Target, the sulfurtransferase TusA from Succinivibrionaceae: MSTYQLDARTLRCPEPLMLLKAKMRTIAPGDTVELLSDDPVSARDVPAYCQFIGHILIATPSSEHPHRYVVQKKSS

Starting binder, a nanobody: QVQLVESGGGSAQPGGSLRLSCAVSGSISEDLILGWFRQAPGKQRELVARIFRPIGLINYADSVKGRFTISRDNGWNTVYLQSNSLKPEDSAVYYCNVRPLSSPRGWSGNYWGQGTQVTVSS

Here is the predicted structure of the unmutated complex.
Amino acid sequence: MSTYQLDARTLRCPEPLMLLKAKMRTIAPGDTVELLSDDPVSARDVPAYCQFIGHILIATPSSEHPHRYVVQKKSS
Amino acid sequence: QVQLVESGGGSAQPGGSLRLSCAVSGSISEDLILGWFRQAPGKQRELVARIFRPIGLINYADSVKGRFTISRDNGWNTVYLQSNSLKPEDSAVYYCNVRPLSSPRGWSGNYWGQGTQVTVSS
Repeated sequence: MSTYQLDARTLRCPEPLMLLKAKMRTIAPGDTVELLSDDPVSARDVPAYCQFIGHILIATPSSEHPHRYVVQKKSS
Repeated sequence: QVQLVESGGGSAQPGGSLRLSCAVSGSISEDLILGWFRQAPGKQRELVARIFRPIGLINYADSVKGRFTISRDNGWNTVYLQSNSLKPEDSAVYYCNVRPLSSPRGWSGNYWGQGTQVTVSS
């Protein structure tokens, strides 16, 4: 189980989601990606992508981590 | 360490063309943005064009769309900027830039070339 990091802060739709999707295609099931995005659109796009594909959304931005999304690739 | 070396700058007439090249060497992450910025005297450095490795997405500044084309070789060792239909307002120092998308926590560096001058006569 590996963790990958993508710092997409300052980038804007569709760039953060495209980068996330591309990374998710190359990693193994159970691996995670930590995406940093300060694009307000990511708050809708990332959860919607995870729900549609079936990936696990482990974390969304919080006061402690204001720009961070953590997504885990689904096993099947 | 990443090293960037620009070439291909020079003088042009309005409506002319120049092809800029940036040789990229050194250890870099597999996910990164390569691009061209420019800075005219008295102005802030501005994005001209960029390409995302490895996905191939390309962005252009509105001021150059349809006139400039960014490209790269198959190995991502050289990034090009084909600058057509040049105008006096395109005169600037052009800089090659690499932005890694995976970096140590708290580090937000960019790598810059030394720049190459483009001068379009008025």

The site spans a helical face of TusA (Glu15, Met18, Leu19, Ala22, Lys23), the strand from Ser2 to Asp7, and loop residues Arg9, Thr10, Leu11 and Pro14. Numbering is sequential along each chain, with no antibody scheme; residues cited up to 23 are the target's, and those from 30 onward are the binder's. All structures and mutation effects are computed, not measured.

The first candidate carries Phe52Lys and Arg99Ala. In CDR2, Phe52 rests on target Leu11, Glu15 and Leu19; in CDR3, Arg99 hydrogen-bonds to Thr10 and the backbone of Asp7 and Arg9. The variant is predicted to associate far less readily than the starting design, and no reliable pose emerges. Placing a charge among leucines and deleting hydrogen-bond donors could each be responsible.

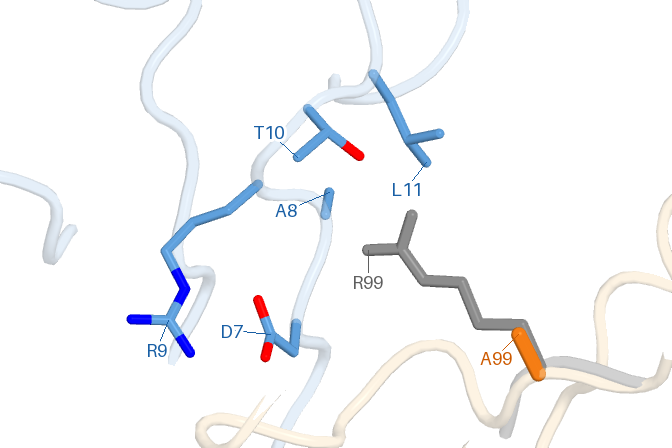
Arg99Ala, overlaid on the earlier pose, near target Asp7 to Leu11, with the old side chain gray, the new one orange and the target blue. The close-ups each come from a single predicted structure, whose polar contacts are dashed; the description keeps to bonds found in a majority of the models.

Asn59Phe replaces a hydrogen-bond partner of target Glu15, while Leu101Phe alters a residue that touches Leu19 and pairs backbones with Asp7. According to the prediction, the binder becomes worse at holding the target. Phe59 lies against Glu15 without the hydrogen bond. Phe101 keeps its contacts and adds Leu6, but Asp31 loses Leu6 and Ile55 loses Leu19, suggesting that the ring crowds its neighbors.

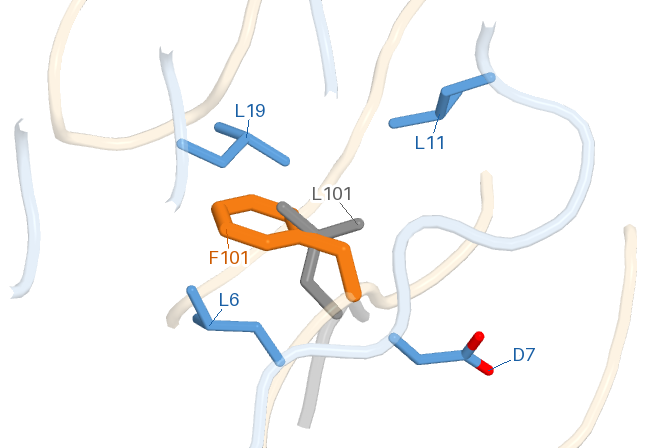
Leu101Phe beside target Leu6, Asp7, Leu11 and Leu19.

Phe52Arg and Leu101Tyr change both residues flanking target Leu19 just described, and Leu57Gln changes one lying against Glu15 and Met18. The combination is computed to be strongly unfavorable for binding. Its placement is uncertain, perhaps because three nonpolar contacts gain polar groups at once.

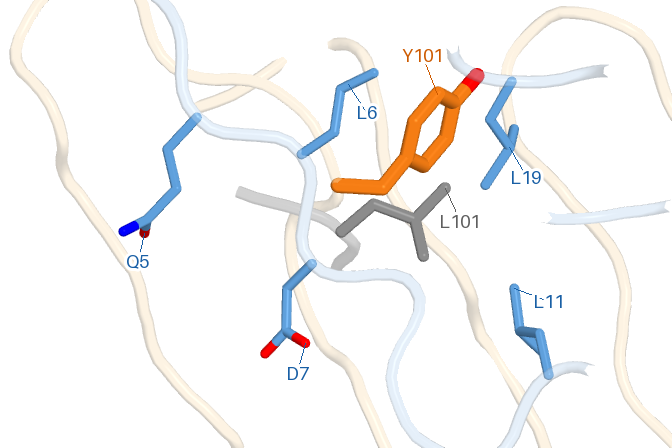
Leu101Tyr with target Gln5, Leu6, Asp7, Leu11 and Leu19.

Phe52Ile shrinks the side chain on target Leu11, Glu15 and Leu19, and Pro104Leu replaces a CDR3 residue with no stable contact. Introduced into the binder, they improve the predicted affinity, giving the best design so far. Ile52 retains Glu15 and Leu19, Leu104 meets Tyr4 and Gln5, and Ser103 gains hydrogen bonds to Gln5. Wider coverage of the strand plausibly helps, although neither mutation is tested alone.

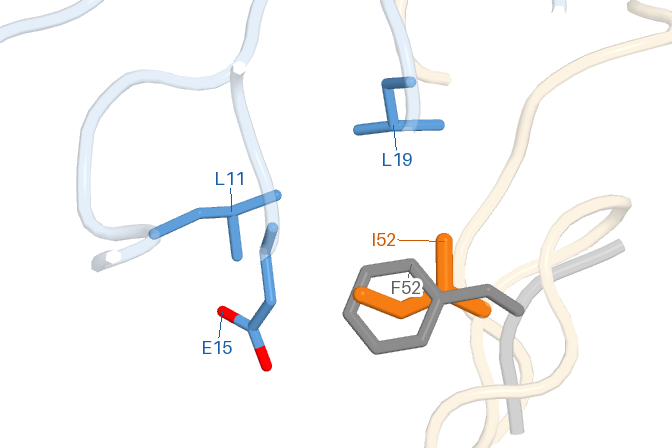
Phe52Ile against target Leu11, Glu15 and Leu19.

Ile52Thr, Leu57Asn and Leu101Arg replace side chains touching target Glu15, Met18 and Leu19. This candidate is expected to associate much less readily than the best design so far. It has no dependable pose, consistent with the cost of covering a largely nonpolar surface with polar groups.

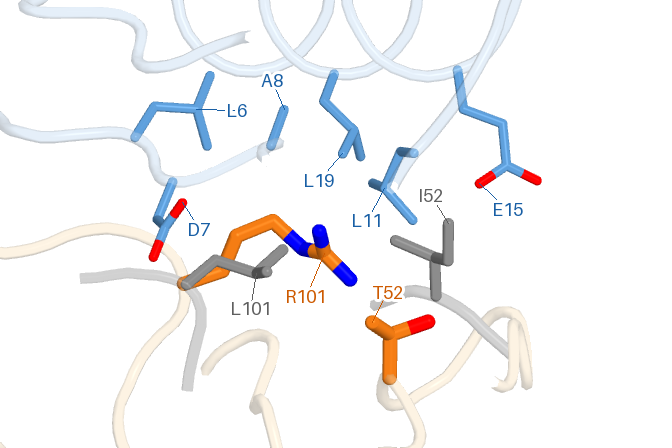
Leu101Arg and Ile52Thr near target Leu6, Asp7, Leu11, Glu15 and Leu19.

The next candidate combines Arg53Ser, Ser102Thr and Trp107Arg. Arg53 grazes target Leu19, Ser102 sits against Gln5, and Trp107 has no persistent partner. In the prediction, the binder holds the target less well. Ser53 and Arg107 remain peripheral, Thr102 only brushes Gln5, Ser103 loses its backbone hydrogen bond to Gln5, and Asp31 leaves Leu6. The grip on the strand may have loosened.

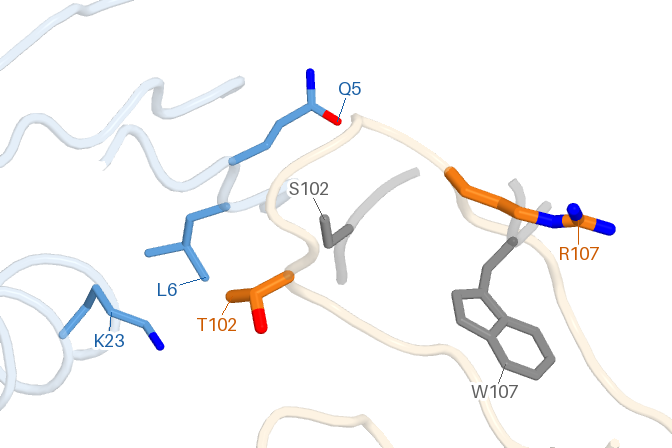
Ser102Thr and Trp107Arg with target Gln5, Leu6 and Lys23.

Asp31Met, Leu57Arg and Ser102Ile come next. In CDR1, Asp31 touches target Leu6 and forms a salt bridge with Lys23; Leu57 contacts Met18, and Ser102 contacts Gln5. The set is predicted to favor binding and becomes the best design so far. Met31 covers Leu19, Ala22 and Lys23, while Ile102 reaches Tyr4, Leu6 and Lys23. Arg57 lies along Pro14, Glu15 and Met18 and forms a salt bridge with Glu15. Arg99 gains a salt bridge to Asp7, Ser103 trades its earlier Gln5 bonds for backbone pairing, and Leu104 leaves Gln5. The added nonpolar burial and charge pairing probably outweigh the losses.

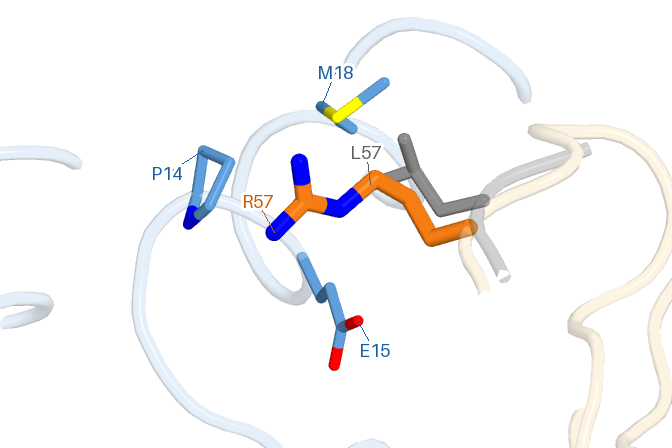
Leu57Arg alongside target Pro14, Glu15 and Met18.

Ile55Lys changes a residue now covering target Glu15, Met18 and Leu19, and Leu101His changes the one paired with Asp7 and touching Leu19. Together they severely compromise the modelled affinity. No pose is trustworthy; both mutations bring polar groups toward Leu19, which likely prefers hydrocarbon neighbors.

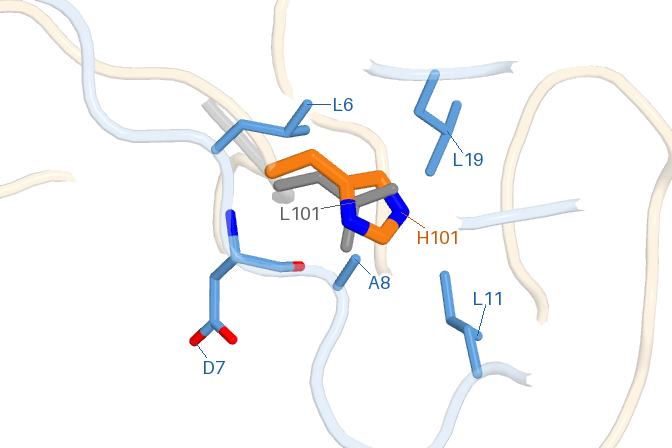
Leu101His near target Leu6, Asp7, Ala8, Leu11 and Leu19.

Arg50Tyr, Ile52Ala and Arg53Pro all fall in CDR2. Arg50 forms a salt bridge with target Glu15, Ile52 now touches Leu11, Glu15 and Leu19, and Arg53 skims Leu19. The variant is computed to associate far less readily, and the binder shifts position. Tyr50 touches Leu11 and hydrogen-bonds to Glu15, but Ala52, Pro53 and Met31 lose their contacts. New ones (Leu32 with Leu6, Phe37 with Thr10, Asn110 with Asp7) apparently cannot replace the hold on the helix.

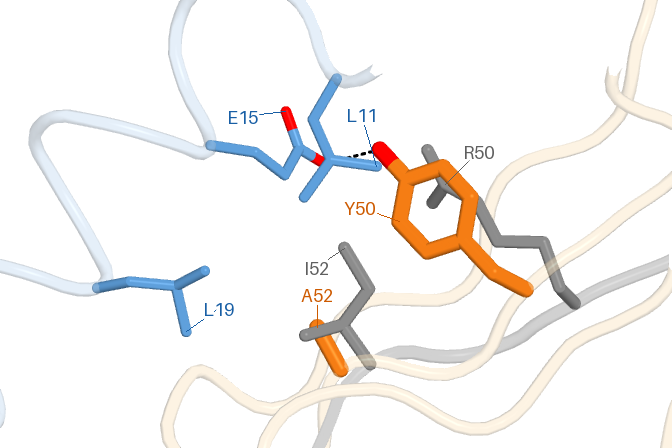
Arg50Tyr and Ile52Ala with target Leu11, Glu15 and Leu19.

Glu30Met and Arg57Lys each alter a salt-bridging residue, paired with target Lys23 and Glu15 respectively. According to the prediction, they weaken the binder's hold. Met30 finds no lasting contact, and Lys57 keeps the packing on Pro14, Glu15 and Met18 but not the bridge. Either lost pair may matter, and positive charge alone seems insufficient to reproduce arginine's geometry.

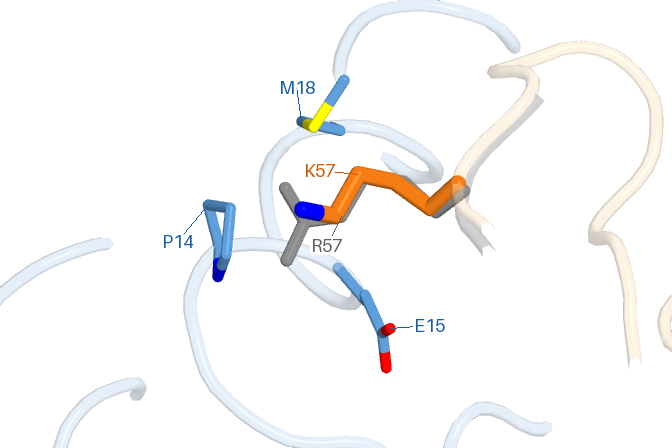
Arg57Lys beside target Pro14, Glu15 and Met18.

Pro100Glu, Arg105Gly and Ser108Leu change CDR3 residues that lack stable target contacts. They are predicted to be favorable for binding and are carried forward as the best design so far. Glu100 stays off the target, Gly105 brushes Thr3 and Gln5, Leu108 brushes Asp7, and Leu104 gains Ser2. These small changes do not clearly explain the gain; the loop may settle differently.

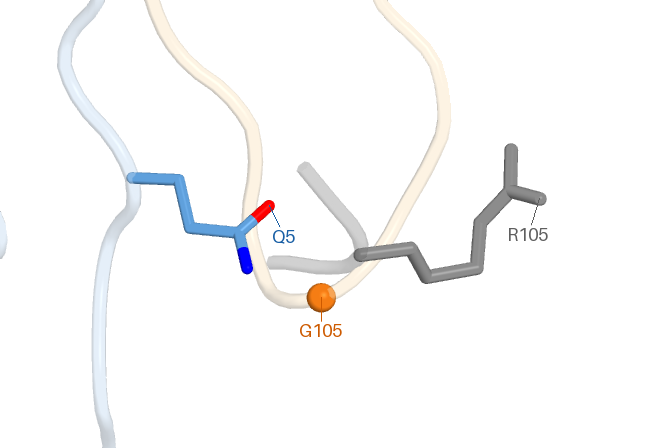
Arg105Gly near target Gln5.

Glu30Leu and Arg50Thr replace charged partners of target Lys23 and Glu15, while Leu108Met alters a marginal contact with Asp7. Introduced together, they sharply reduce the expected affinity. The pose is unresolved, and removing two salt bridges is the likeliest cause.

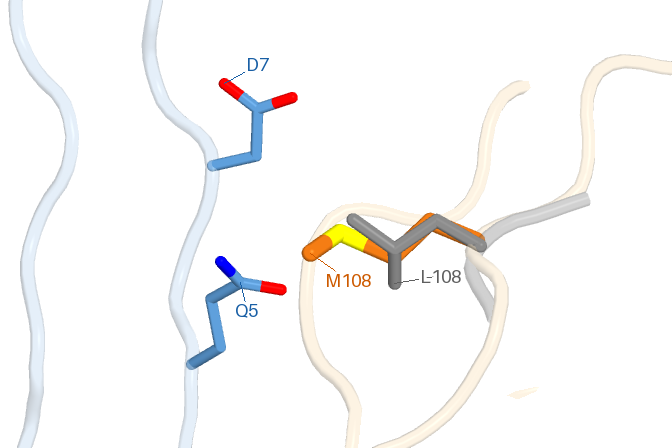
Leu108Met near target Gln5 and Asp7.

Glu30Ser, Leu32Ala and Ile102Ser shorten three side chains. Glu30 pairs with target Lys23, Leu32 has no steady partner, and Ile102 lies among Tyr4, Leu6 and Lys23. The candidate is predicted to associate much less readily. Ser30 and Ala32 make no stable contact, and Leu104 loses Ser2. Ser102 keeps Leu6 and hydrogen-bonds to the Gln5 backbone, which seems poor compensation for leaving Tyr4 and Lys23 uncovered.

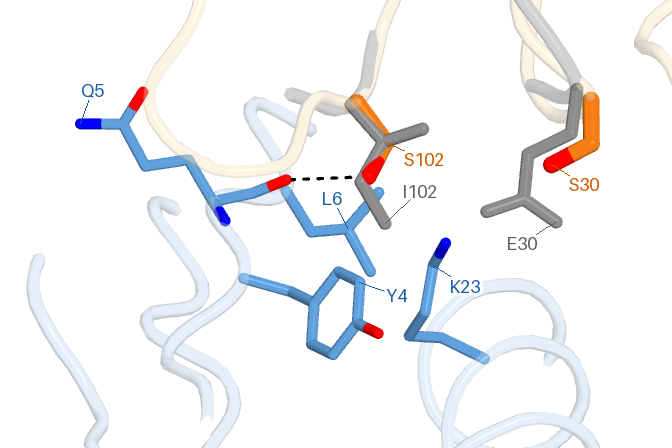
Ile102Ser and Glu30Ser with target Tyr4, Gln5, Leu6 and Lys23.

Ile52Lys, Leu101Tyr and Ile102Gln replace aliphatic residues that together contact target Tyr4, Leu6, Leu11, Glu15, Leu19 and Lys23. By the prediction, the binder becomes far worse at holding the target. No credible pose remains, presumably because the nonpolar center of the interface is disrupted.

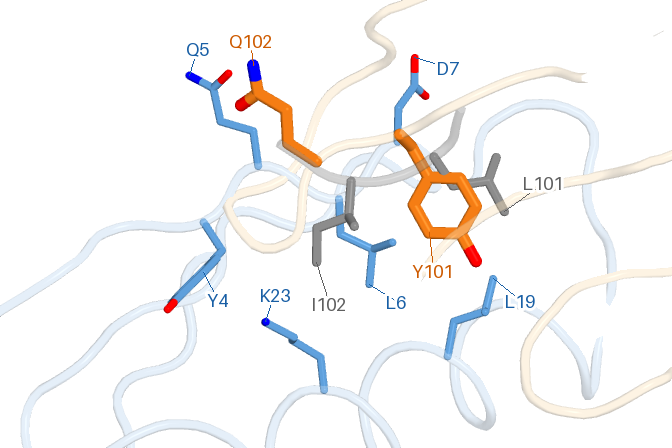
Ile102Gln and Leu101Tyr, overlaid on the earlier pose, near target Tyr4 to Asp7, Leu19 and Lys23.

Arg50Trp changes a salt-bridge partner of target Glu15, Asn59Asp a residue no longer in steady contact, and Leu108Met one grazing Asp7. The set is modelled as highly unfavorable for binding. Trp50 contacts Leu11, Met108 lies on Asp7, and Asp59 has no partner. Losing the bridge while adding negative charge near Glu15 may outweigh the new packing.

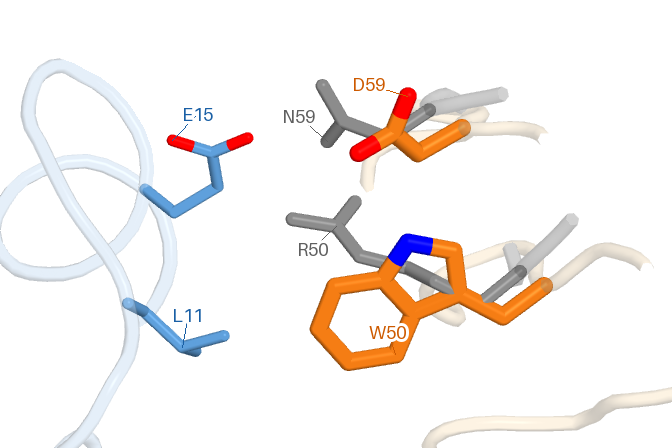
Arg50Trp and Asn59Asp with target Leu11 and Glu15.

Ile52Asn acts at target Leu11, Glu15 and Leu19, Leu104Val at Ser2 and Tyr4, and Gly106Ser at a faint contact with Gln5. Introduced into the binder, they greatly compromise the predicted affinity. Asn52 only skims its former partners, Val104 and Ser106 disengage, Met31 loses Leu19, and Ile102 loses Tyr4. Packing appears to erode on both helix and strand.

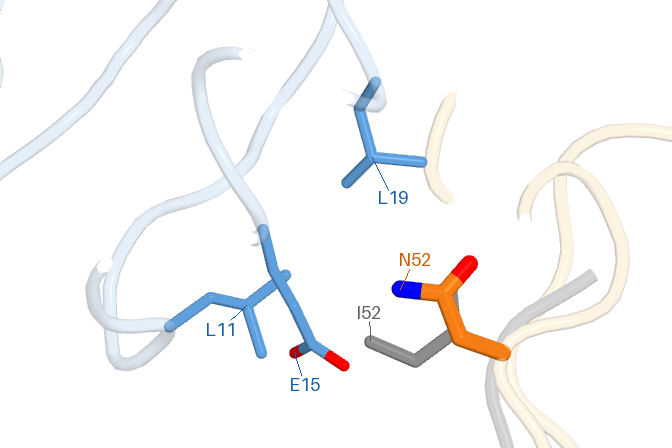
Ile52Asn beside target Leu11, Glu15 and Leu19.

The best design overall carries Asp31Met, Phe52Ile, Leu57Arg, Pro100Glu, Ser102Ile, Pro104Leu, Arg105Gly and Ser108Leu. It is predicted to bind far better than the start, with a confidently modelled interface.

Its sequence: QVQLVESGGGSAQPGGSLRLSCAVSGSISEMLILGWFRQAPGKQRELVARIIRPIGRINYADSVKGRFTISRDNGWNTVYLQSNSLKPEDSAVYYCNVRELISLGGWLGNYWGQGTQVTVSS

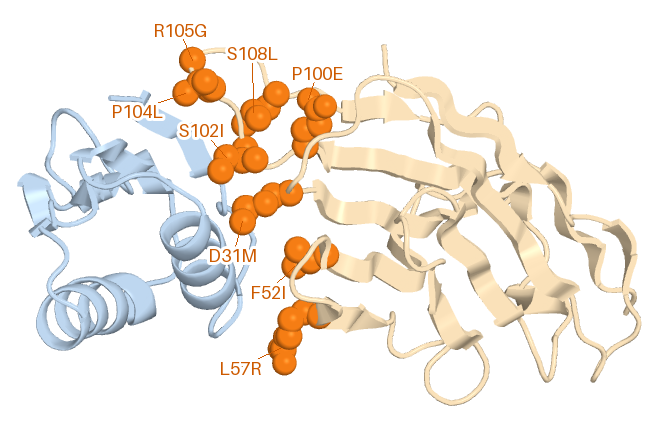
The whole complex, with the target pale blue, the binder pale orange and side chains that differ from the start as orange spheres.

Because mutations come in groups, individual preferences are inferences. The predictions favor nonpolar side chains around target Leu19, supplied by binder Met31, Ile52, Ile55 and Leu101. Along the target strand they favor Ile102 and Leu104 against Tyr4, with backbone pairing from Leu101 to Asp7 and Ser103 to Gln5. Around this core they favor charged partners: Arg50 and Arg57 for Glu15, Glu30 for Lys23, and Arg99 hydrogen-bonding to Thr10 and the Arg9 backbone. They disfavor polar or very small residues at binder position 52, aromatic or charged ones at 101, polar ones at 55 and 102, and giving up the salt bridges of Glu30, Arg50 or Arg57.